The target is shikimate kinase from Bacteroidota: MRIYLVGFMGCGKSFSGRNLSRKLGFGFSDLDVLFENRYRVNIQEFFRKYGEATFRVVEQQILYETESFHKVVISTGGGTPCYADNMDWMNQHGISIYLKMSPSSLYHRLSHSRKPRPLIKDYEPEALRQFIRERLAIREPYYNKASLIVPGENLNLNQLTETLTGIIEPSTFPE

The starting binder is an antibody Fv: VH: QVQLQESGPGLVKPSETLSLTCSISGVSVKPVILSWIRQSPGKGLEWIGYITYFGSTEYNPSLKSRLTISVDTSKNQFSLKITSVTAADTAVYYCASLYIINLEQEDYWGQGTPVTVSS VL: EIVLTQSPATLSVSPGGRASLSCRASQSISDLLSWYQQKPGQAPRLVIYGATYRATDISPRFSGSRSGTDFNLTISRMQSGDFAVYFCQQNYSLPFTFGQGTKLEIK

Structure prediction before any mutation:
Amino acid sequence: MRIYLVGFMGCGKSFSGRNLSRKLGFGFSDLDVLFENRYRVNIQEFFRKYGEATFRVVEQQILYETESFHKVVISTGGGTPCYADNMDWMNQHGISIYLKMSPSSLYHRLSHSRKPRPLIKDYEPEALRQFIRERLAIREPYYNKASLIVPGENLNLNQLTETLTGIIEPSTFPE
Amino acid sequence: QVQLQESGPGLVKPSETLSLTCSISGVSVKPVILSWIRQSPGKGLEWIGYITYFGSTEYNPSLKSRLTISVDTSKNQFSLKITSVTAADTAVYYCASLYIINLEQEDYWGQGTPVTVSS
Amino acid sequence: EIVLTQSPATLSVSPGGRASLSCRASQSISDLLSWYQQKPGQAPRLVIYGATYRATDISPRFSGSRSGTDFNLTISRMQSGDFAVYFCQQNYSLPFTFGQGTKLEIK
Repeated sequence: MRIYLVGFMGCGKSFSGRNLSRKLGFGFSDLDVLFENRYRVNIQEFFRKYGEATFRVVEQQILYETESFHKVVISTGGGTPCYADNMDWMNQHGISIYLKMSPSSLYHRLSHSRKPRPLIKDYEPEALRQFIRERLAIREPYYNKASLIVPGENLNLNQLTETLTGIIEPSTFPE
Repeated sequence: QVQLQESGPGLVKPSETLSLTCSISGVSVKPVILSWIRQSPGKGLEWIGYITYFGSTEYNPSLKSRLTISVDTSKNQFSLKITSVTAADTAVYYCASLYIINLEQEDYWGQGTPVTVSS
Repeated sequence: EIVLTQSPATLSVSPGGRASLSCRASQSISDLLSWYQQKPGQAPRLVIYGATYRATDISPRFSGSRSGTDFNLTISRMQSGDFAVYFCQQNYSLPFTFGQGTKLEIK
């Protein structure tokens, strides 16, 4: 069983994913880390050399290789669900979960984040709010294809875990 | 050594379908992108589109309504179809493959195959 | 769609000389420009990608540079095999586009 976390940048996919994996007794993988380990390069440098279109192709190849993973929670990039048929693929090969957050909650997280994000690092507050609203409006139709949609602001991991164990066969969980 | 070879009819009648195949040999790793490009005296080099190993496609909008690119990974082949051709589709057609290994781009092209659209 | 304007259309250089070819993009494309060499009867061959990176087996005599939307290919100590048509190509946004070419010929 594979669980794919989708959502906008700043929605907490890696934090929530690690916590969810611990509660399920599953492993955890981050698609961006898999990419950077495979190619021995950060994603920003890859973009600079080859462009976003090439990155999305290689990202999809990395995503599809997770089919060989078992009992794992996988954090995906914010754009991963929006390329090609990636959402359909994830739903066919595992359970996808959209960590939904309001634009204002995302603004709060991104404006107080210490993590460098080149796309937004020089934005003024109102420009950042507008960027979030516009980008989320484009991307959210893809995220809404997820198998489960849960709030990211105050994620109830116990409830999510109970929902997942009701869907997943008992033999999937470690003893 | 990676080699690509285009094959298909060199003459196609107007309104019919142009159909080409690219065969890839001499490589054991999966390509990132498999592309079709054409070249004519009037338009120069024109990117037609690409297909990924897993079948995802991107098409030039100017051709998209008439264009199909397919891949057969079991035969290491990918194909191009353009329907309803006109004289404007007369060109030399190239296939190309792209590999990225340790930040090194390896870009391989076929020799090209001329296609004439004429009665 | 992004237009790439190459200049000059034709450049004559003596063997051993230095050539400088220009490509201007109609909008910002970051560093996402490639240079291709095409000899008569042959497919294009990648020379430079990412504005400045030489492709595999390309001589250090070939050098790429960028200033804003202006890109240059420089070839030093011109050899007989360097006389060809050169195309720039952008891979910043779809559809990918090519310049019209610069013919580099012997003076």

The site is a mostly helical surface. The light chain meets target R48, K49, Y50 and G51, while the heavy chain covers the aromatic cluster of target Y39, F46 and Y50 and a stretch bearing V57, V58, Q61 and Y64. Numbering is sequential along each chain. All structures and outcomes here come from computation, not from experiment.

When heavy Y53T is introduced into the starting design, predicted binding weakens. This CDR-H2 tyrosine only grazes target Q61, and the threonine candidate cannot be placed reliably, so the contacts leave the loss unexplained.

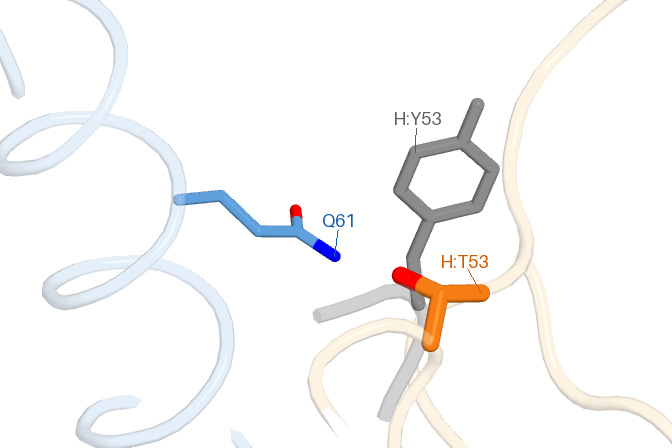
Heavy Y53T near target Q61, with the old side chain gray, the new one orange and the target blue. Throughout, dashed lines are the polar contacts of just the one model drawn; a bond that most other predictions lack is treated as absent in the text.

Light N91D seems strongly unfavorable to modelled binding. The CDR-L3 asparagine hydrogen-bonds to the backbone of target Y50; with aspartate, no dependable pose emerges. Aspartate is similar in size but cannot donate a hydrogen bond when charged, a likely source of trouble.

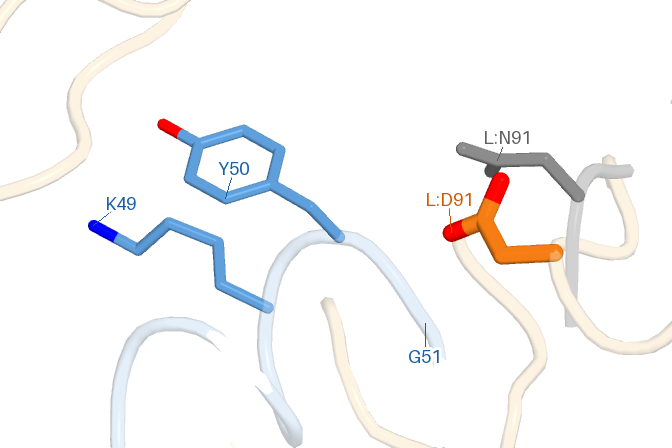
Light N91D beside target K49, Y50 and G51.

With light G50D, the antibody is predicted to bind far less tightly. The CDR-L2 glycine brushes target K49, and the candidate's placement is uncertain. An acid near lysine looks attractive, but there may be no room for a side chain.

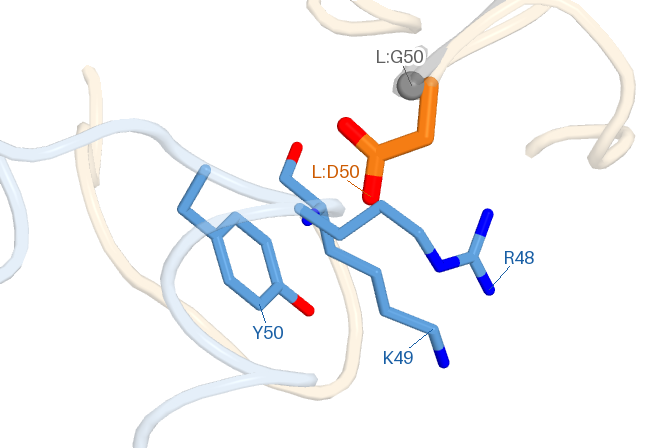
Light G50D, laid onto the earlier pose, near target R48, K49 and Y50.

When light D31R is introduced, computed binding falls sharply. The CDR-L1 aspartate rests against target R48 and forms a salt bridge with it. Arginine yields no trustworthy pose, plausibly because attraction becomes repulsion.

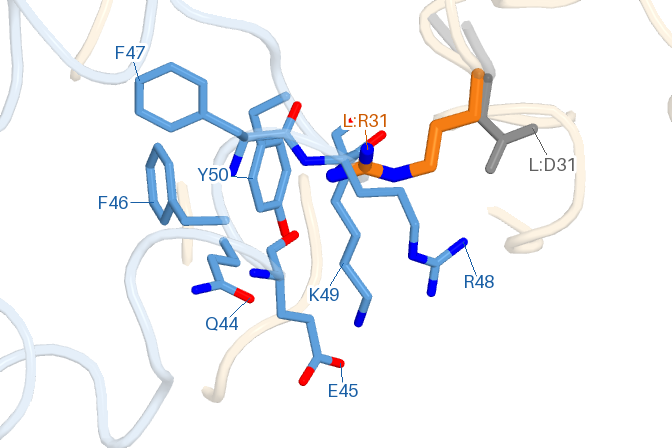
Light D31R, laid onto the earlier pose, facing target Q44 through Y50.

Light Y53F seems inconsequential for predicted binding. The CDR-L2 tyrosine hydrogen-bonds to target R48 and lies against R48 and K49. Phenylalanine keeps only the K49 contact, and heavy Q105 loses its packing with target Y50. The hydroxyl looks dispensable, but the starting design remains the current lead.

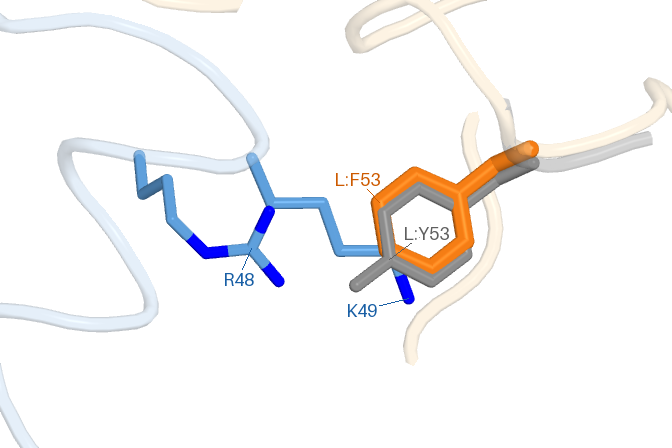
Light Y53F beside target R48 and K49.

With light D31L, the antibody is expected to bind much less tightly. Leucine cannot keep the salt bridge to target R48, and the pose is unresolved. Since a neutral residue also fares badly, repulsion alone cannot explain this position; the aspartate itself probably contributes.

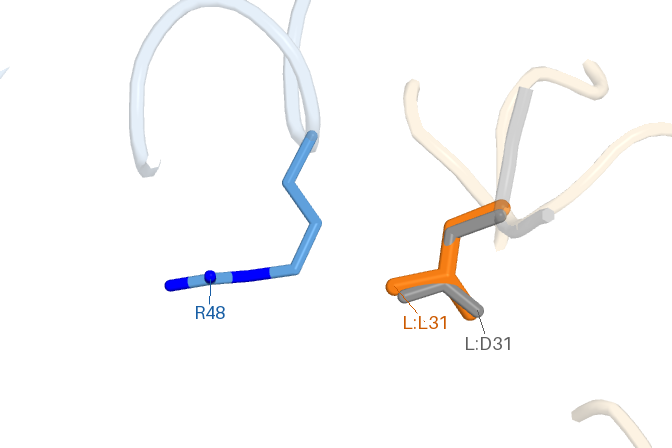
Light D31L beside target R48.

When heavy I100R enters the current lead, predicted binding is weakened. The CDR-H3 isoleucine nestles among target Y39, F46 and Y50, whereas the arginine candidate has no reliable placement. These rings presumably suit a compact hydrophobic group better than a long, charged one.

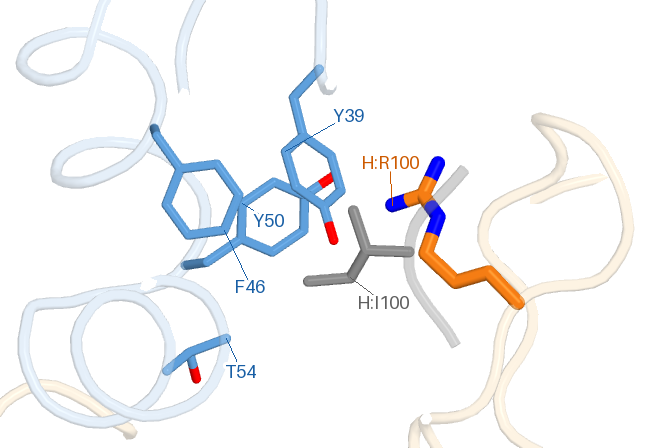
Heavy I100R, laid onto the earlier pose, among target Y39, F46, Y50 and T54.

Heavy S56N seems favorable to modelled binding. The CDR-H2 serine only skims target Q60, Y83 and A84, while asparagine makes a hydrogen bond to Q60. Its longer side chain probably spans a gap that serine cannot. The swap joins the current lead.

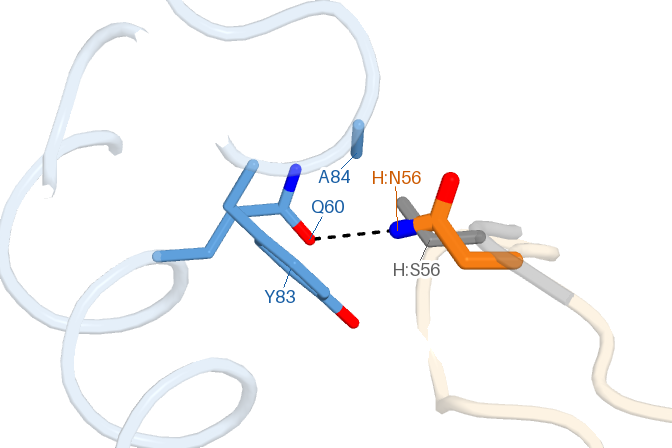
Heavy S56N near target Q60, Y83 and A84.

With light L32R, the antibody is predicted to bind far more weakly. The CDR-L1 leucine lies against target Y50 and G51. Arginine keeps those contacts and adds hydrogen bonds to the backbone of target R48, K49 and Y50, while light D31 stops packing against R48. The new bonds may not repay the cost of burying a charge.

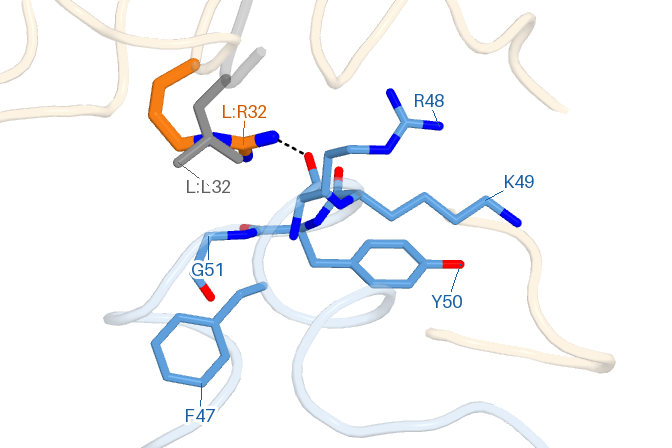
Light L32R beside target F47 through G51.

When heavy P31T is introduced, computed binding is essentially unchanged. The backbone of this CDR-H1 proline hydrogen-bonds to target Q61; threonine makes no lasting contact. The pose shifts, parting heavy V32 from target V57 and V58, and heavy I100 from target Y50. In exchange, heavy I33 meets target V58, and heavy Y50 packs against and hydrogen-bonds to target T54. Gains and losses apparently cancel, and the swap is not kept.

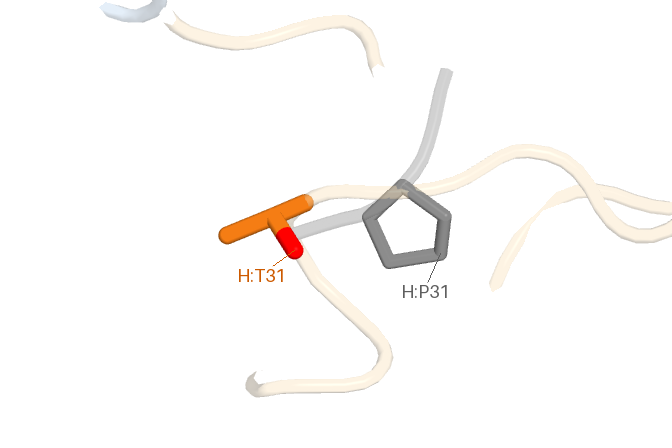
Heavy P31T, with the old binder laid onto the new pose.

Light L32W seems highly unfavorable to predicted binding. Where leucine touches target Y50 and G51, tryptophan touches F47, G51 and E52 and hydrogen-bonds to the F47 backbone. Heavy V32 gains contact with target T54, but light N91 loses its bond to the target Y50 backbone. Both arginine and tryptophan are larger than leucine, suggesting that bulk is a shared problem.

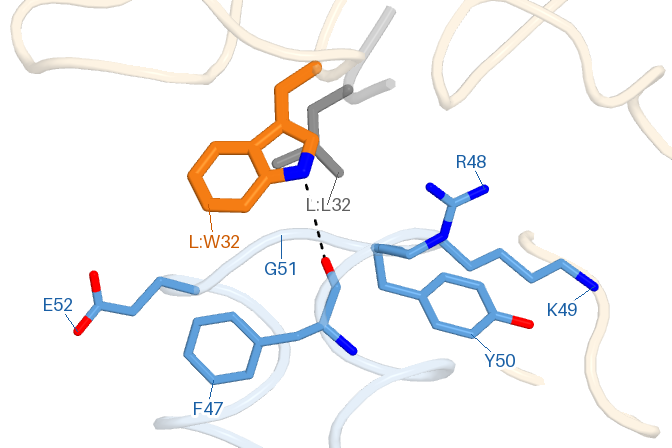
Light L32W beside target F47 through E52.

With heavy Q105L, the modelled antibody binds less tightly. The CDR-H3 glutamine leans on target Y50, and leucine reaches Y39 and F46 as well. The pose moves, bringing light L32 against target R48 and giving light G50 a backbone hydrogen bond to it. However, heavy I100 loses target F46 and Y50, and heavy L103 loses target Y39. Leucine may be competing with its neighbors for the same rings.

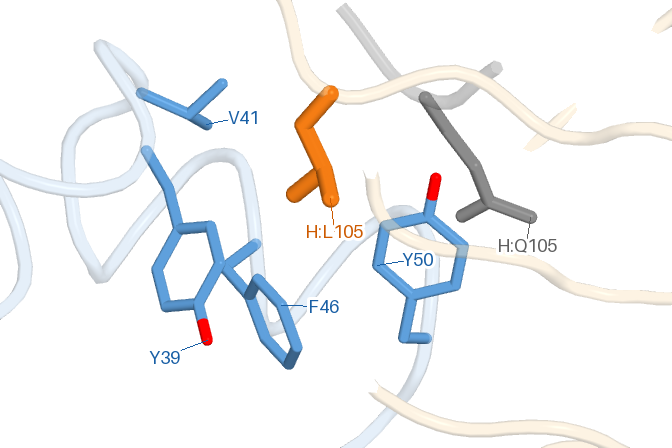
Heavy Q105L near target Y39, V41, F46 and Y50, with the old binder laid onto the new pose.

When heavy F54R is introduced, predicted binding declines. The CDR-H2 phenylalanine lies across target Q61 and Y64, but arginine retains only Y64. A flat ring probably covers this helix face better than a flexible, charged chain.

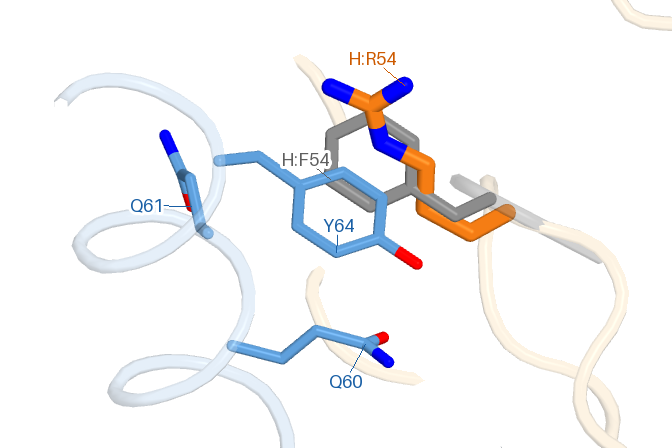
Heavy F54R beside target Q60, Q61 and Y64.

Heavy V32I seems favorable to computed binding. The CDR-H1 valine sits against target V57 and V58, and isoleucine extends that contact to T54. Heavy I33 also gains target A53 and heavy F54 gains target Q60, although light D31 no longer packs against target R48. The extra carbon plausibly fills spare room along the helix. This swap joins heavy S56N in the current lead.

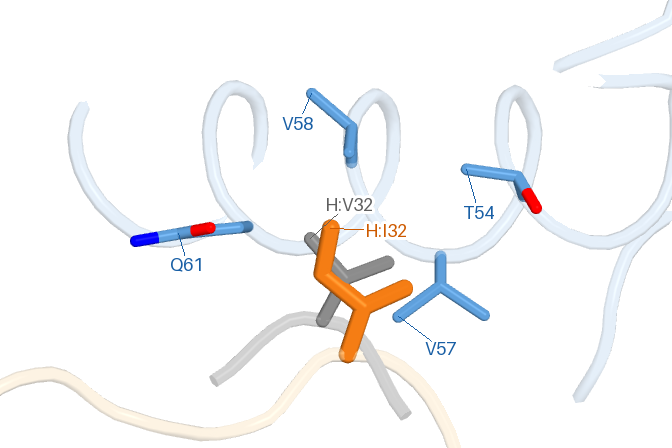
Heavy V32I beside target T54, V57, V58 and Q61.

With heavy N56S, the antibody is expected to bind less tightly. Returning to serine trades the hydrogen bond to target Q60 for glancing contact with Q60, Y83 and A84. Heavy I33 also loses target A53, and heavy F54 loses target Q60. Asparagine thus appears to matter alongside heavy I32 too, and it stays.

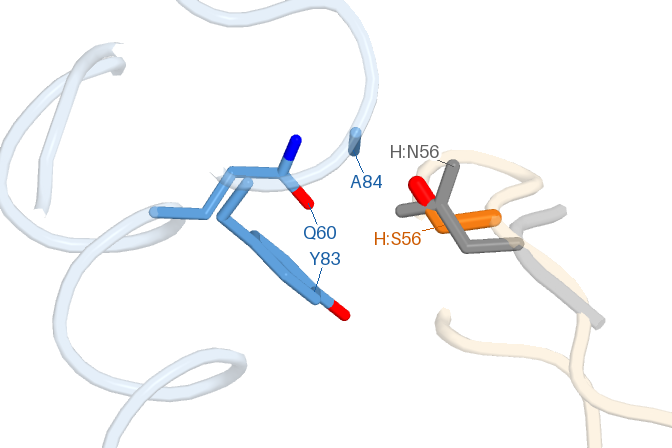
Heavy N56S near target Q60, Y83 and A84.

When heavy L98S is introduced, predicted binding stays about the same. The CDR-H3 leucine scarcely reaches target T54, and serine has no persistent contact, so there is probably little to lose. The current lead is unchanged.

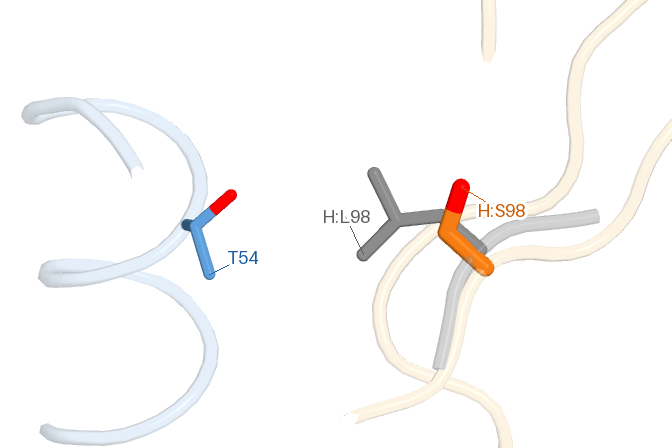
Heavy L98S near target T54.

The best design overall carries heavy V32I + S56N: VH: QVQLQESGPGLVKPSETLSLTCSISGVSVKPIILSWIRQSPGKGLEWIGYITYFGNTEYNPSLKSRLTISVDTSKNQFSLKITSVTAADTAVYYCASLYIINLEQEDYWGQGTPVTVSS VL: EIVLTQSPATLSVSPGGRASLSCRASQSISDLLSWYQQKPGQAPRLVIYGATYRATDISPRFSGSRSGTDFNLTISRMQSGDFAVYFCQQNYSLPFTFGQGTKLEIK

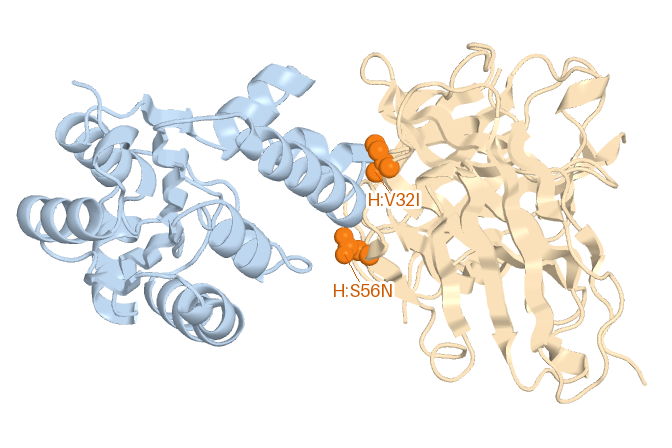
The final complex, with the target pale blue, the binder pale orange and the side chains of heavy V32I + S56N as orange spheres.

This design is predicted to bind far better than the start, with moderate confidence in its interface.

On the heavy chain, the predictions favor modest extensions toward the target helix: isoleucine at 32 against target T54, V57 and V58, and asparagine at 56 bonding to target Q60. They also favor keeping an aromatic ring at heavy 54 over target Q61 and Y64, a compact hydrophobic residue at heavy 100 among target Y39, F46 and Y50, and glutamine over leucine at heavy 105.

On the light chain, they favor preserving the fit around target R48 through G51, with leucine at light 32, glycine at light 50 and a hydrogen-bonding amide at light 91. Aspartate is preferred at light 31, although that comparison comes from the starting design and its salt bridge is not among the final contacts. Either tyrosine or phenylalanine serves at light 53.

The predictions argue against new charges in close-packed positions, extra bulk at light 32, and swaps that gain contacts by displacing their neighbors from target Y50.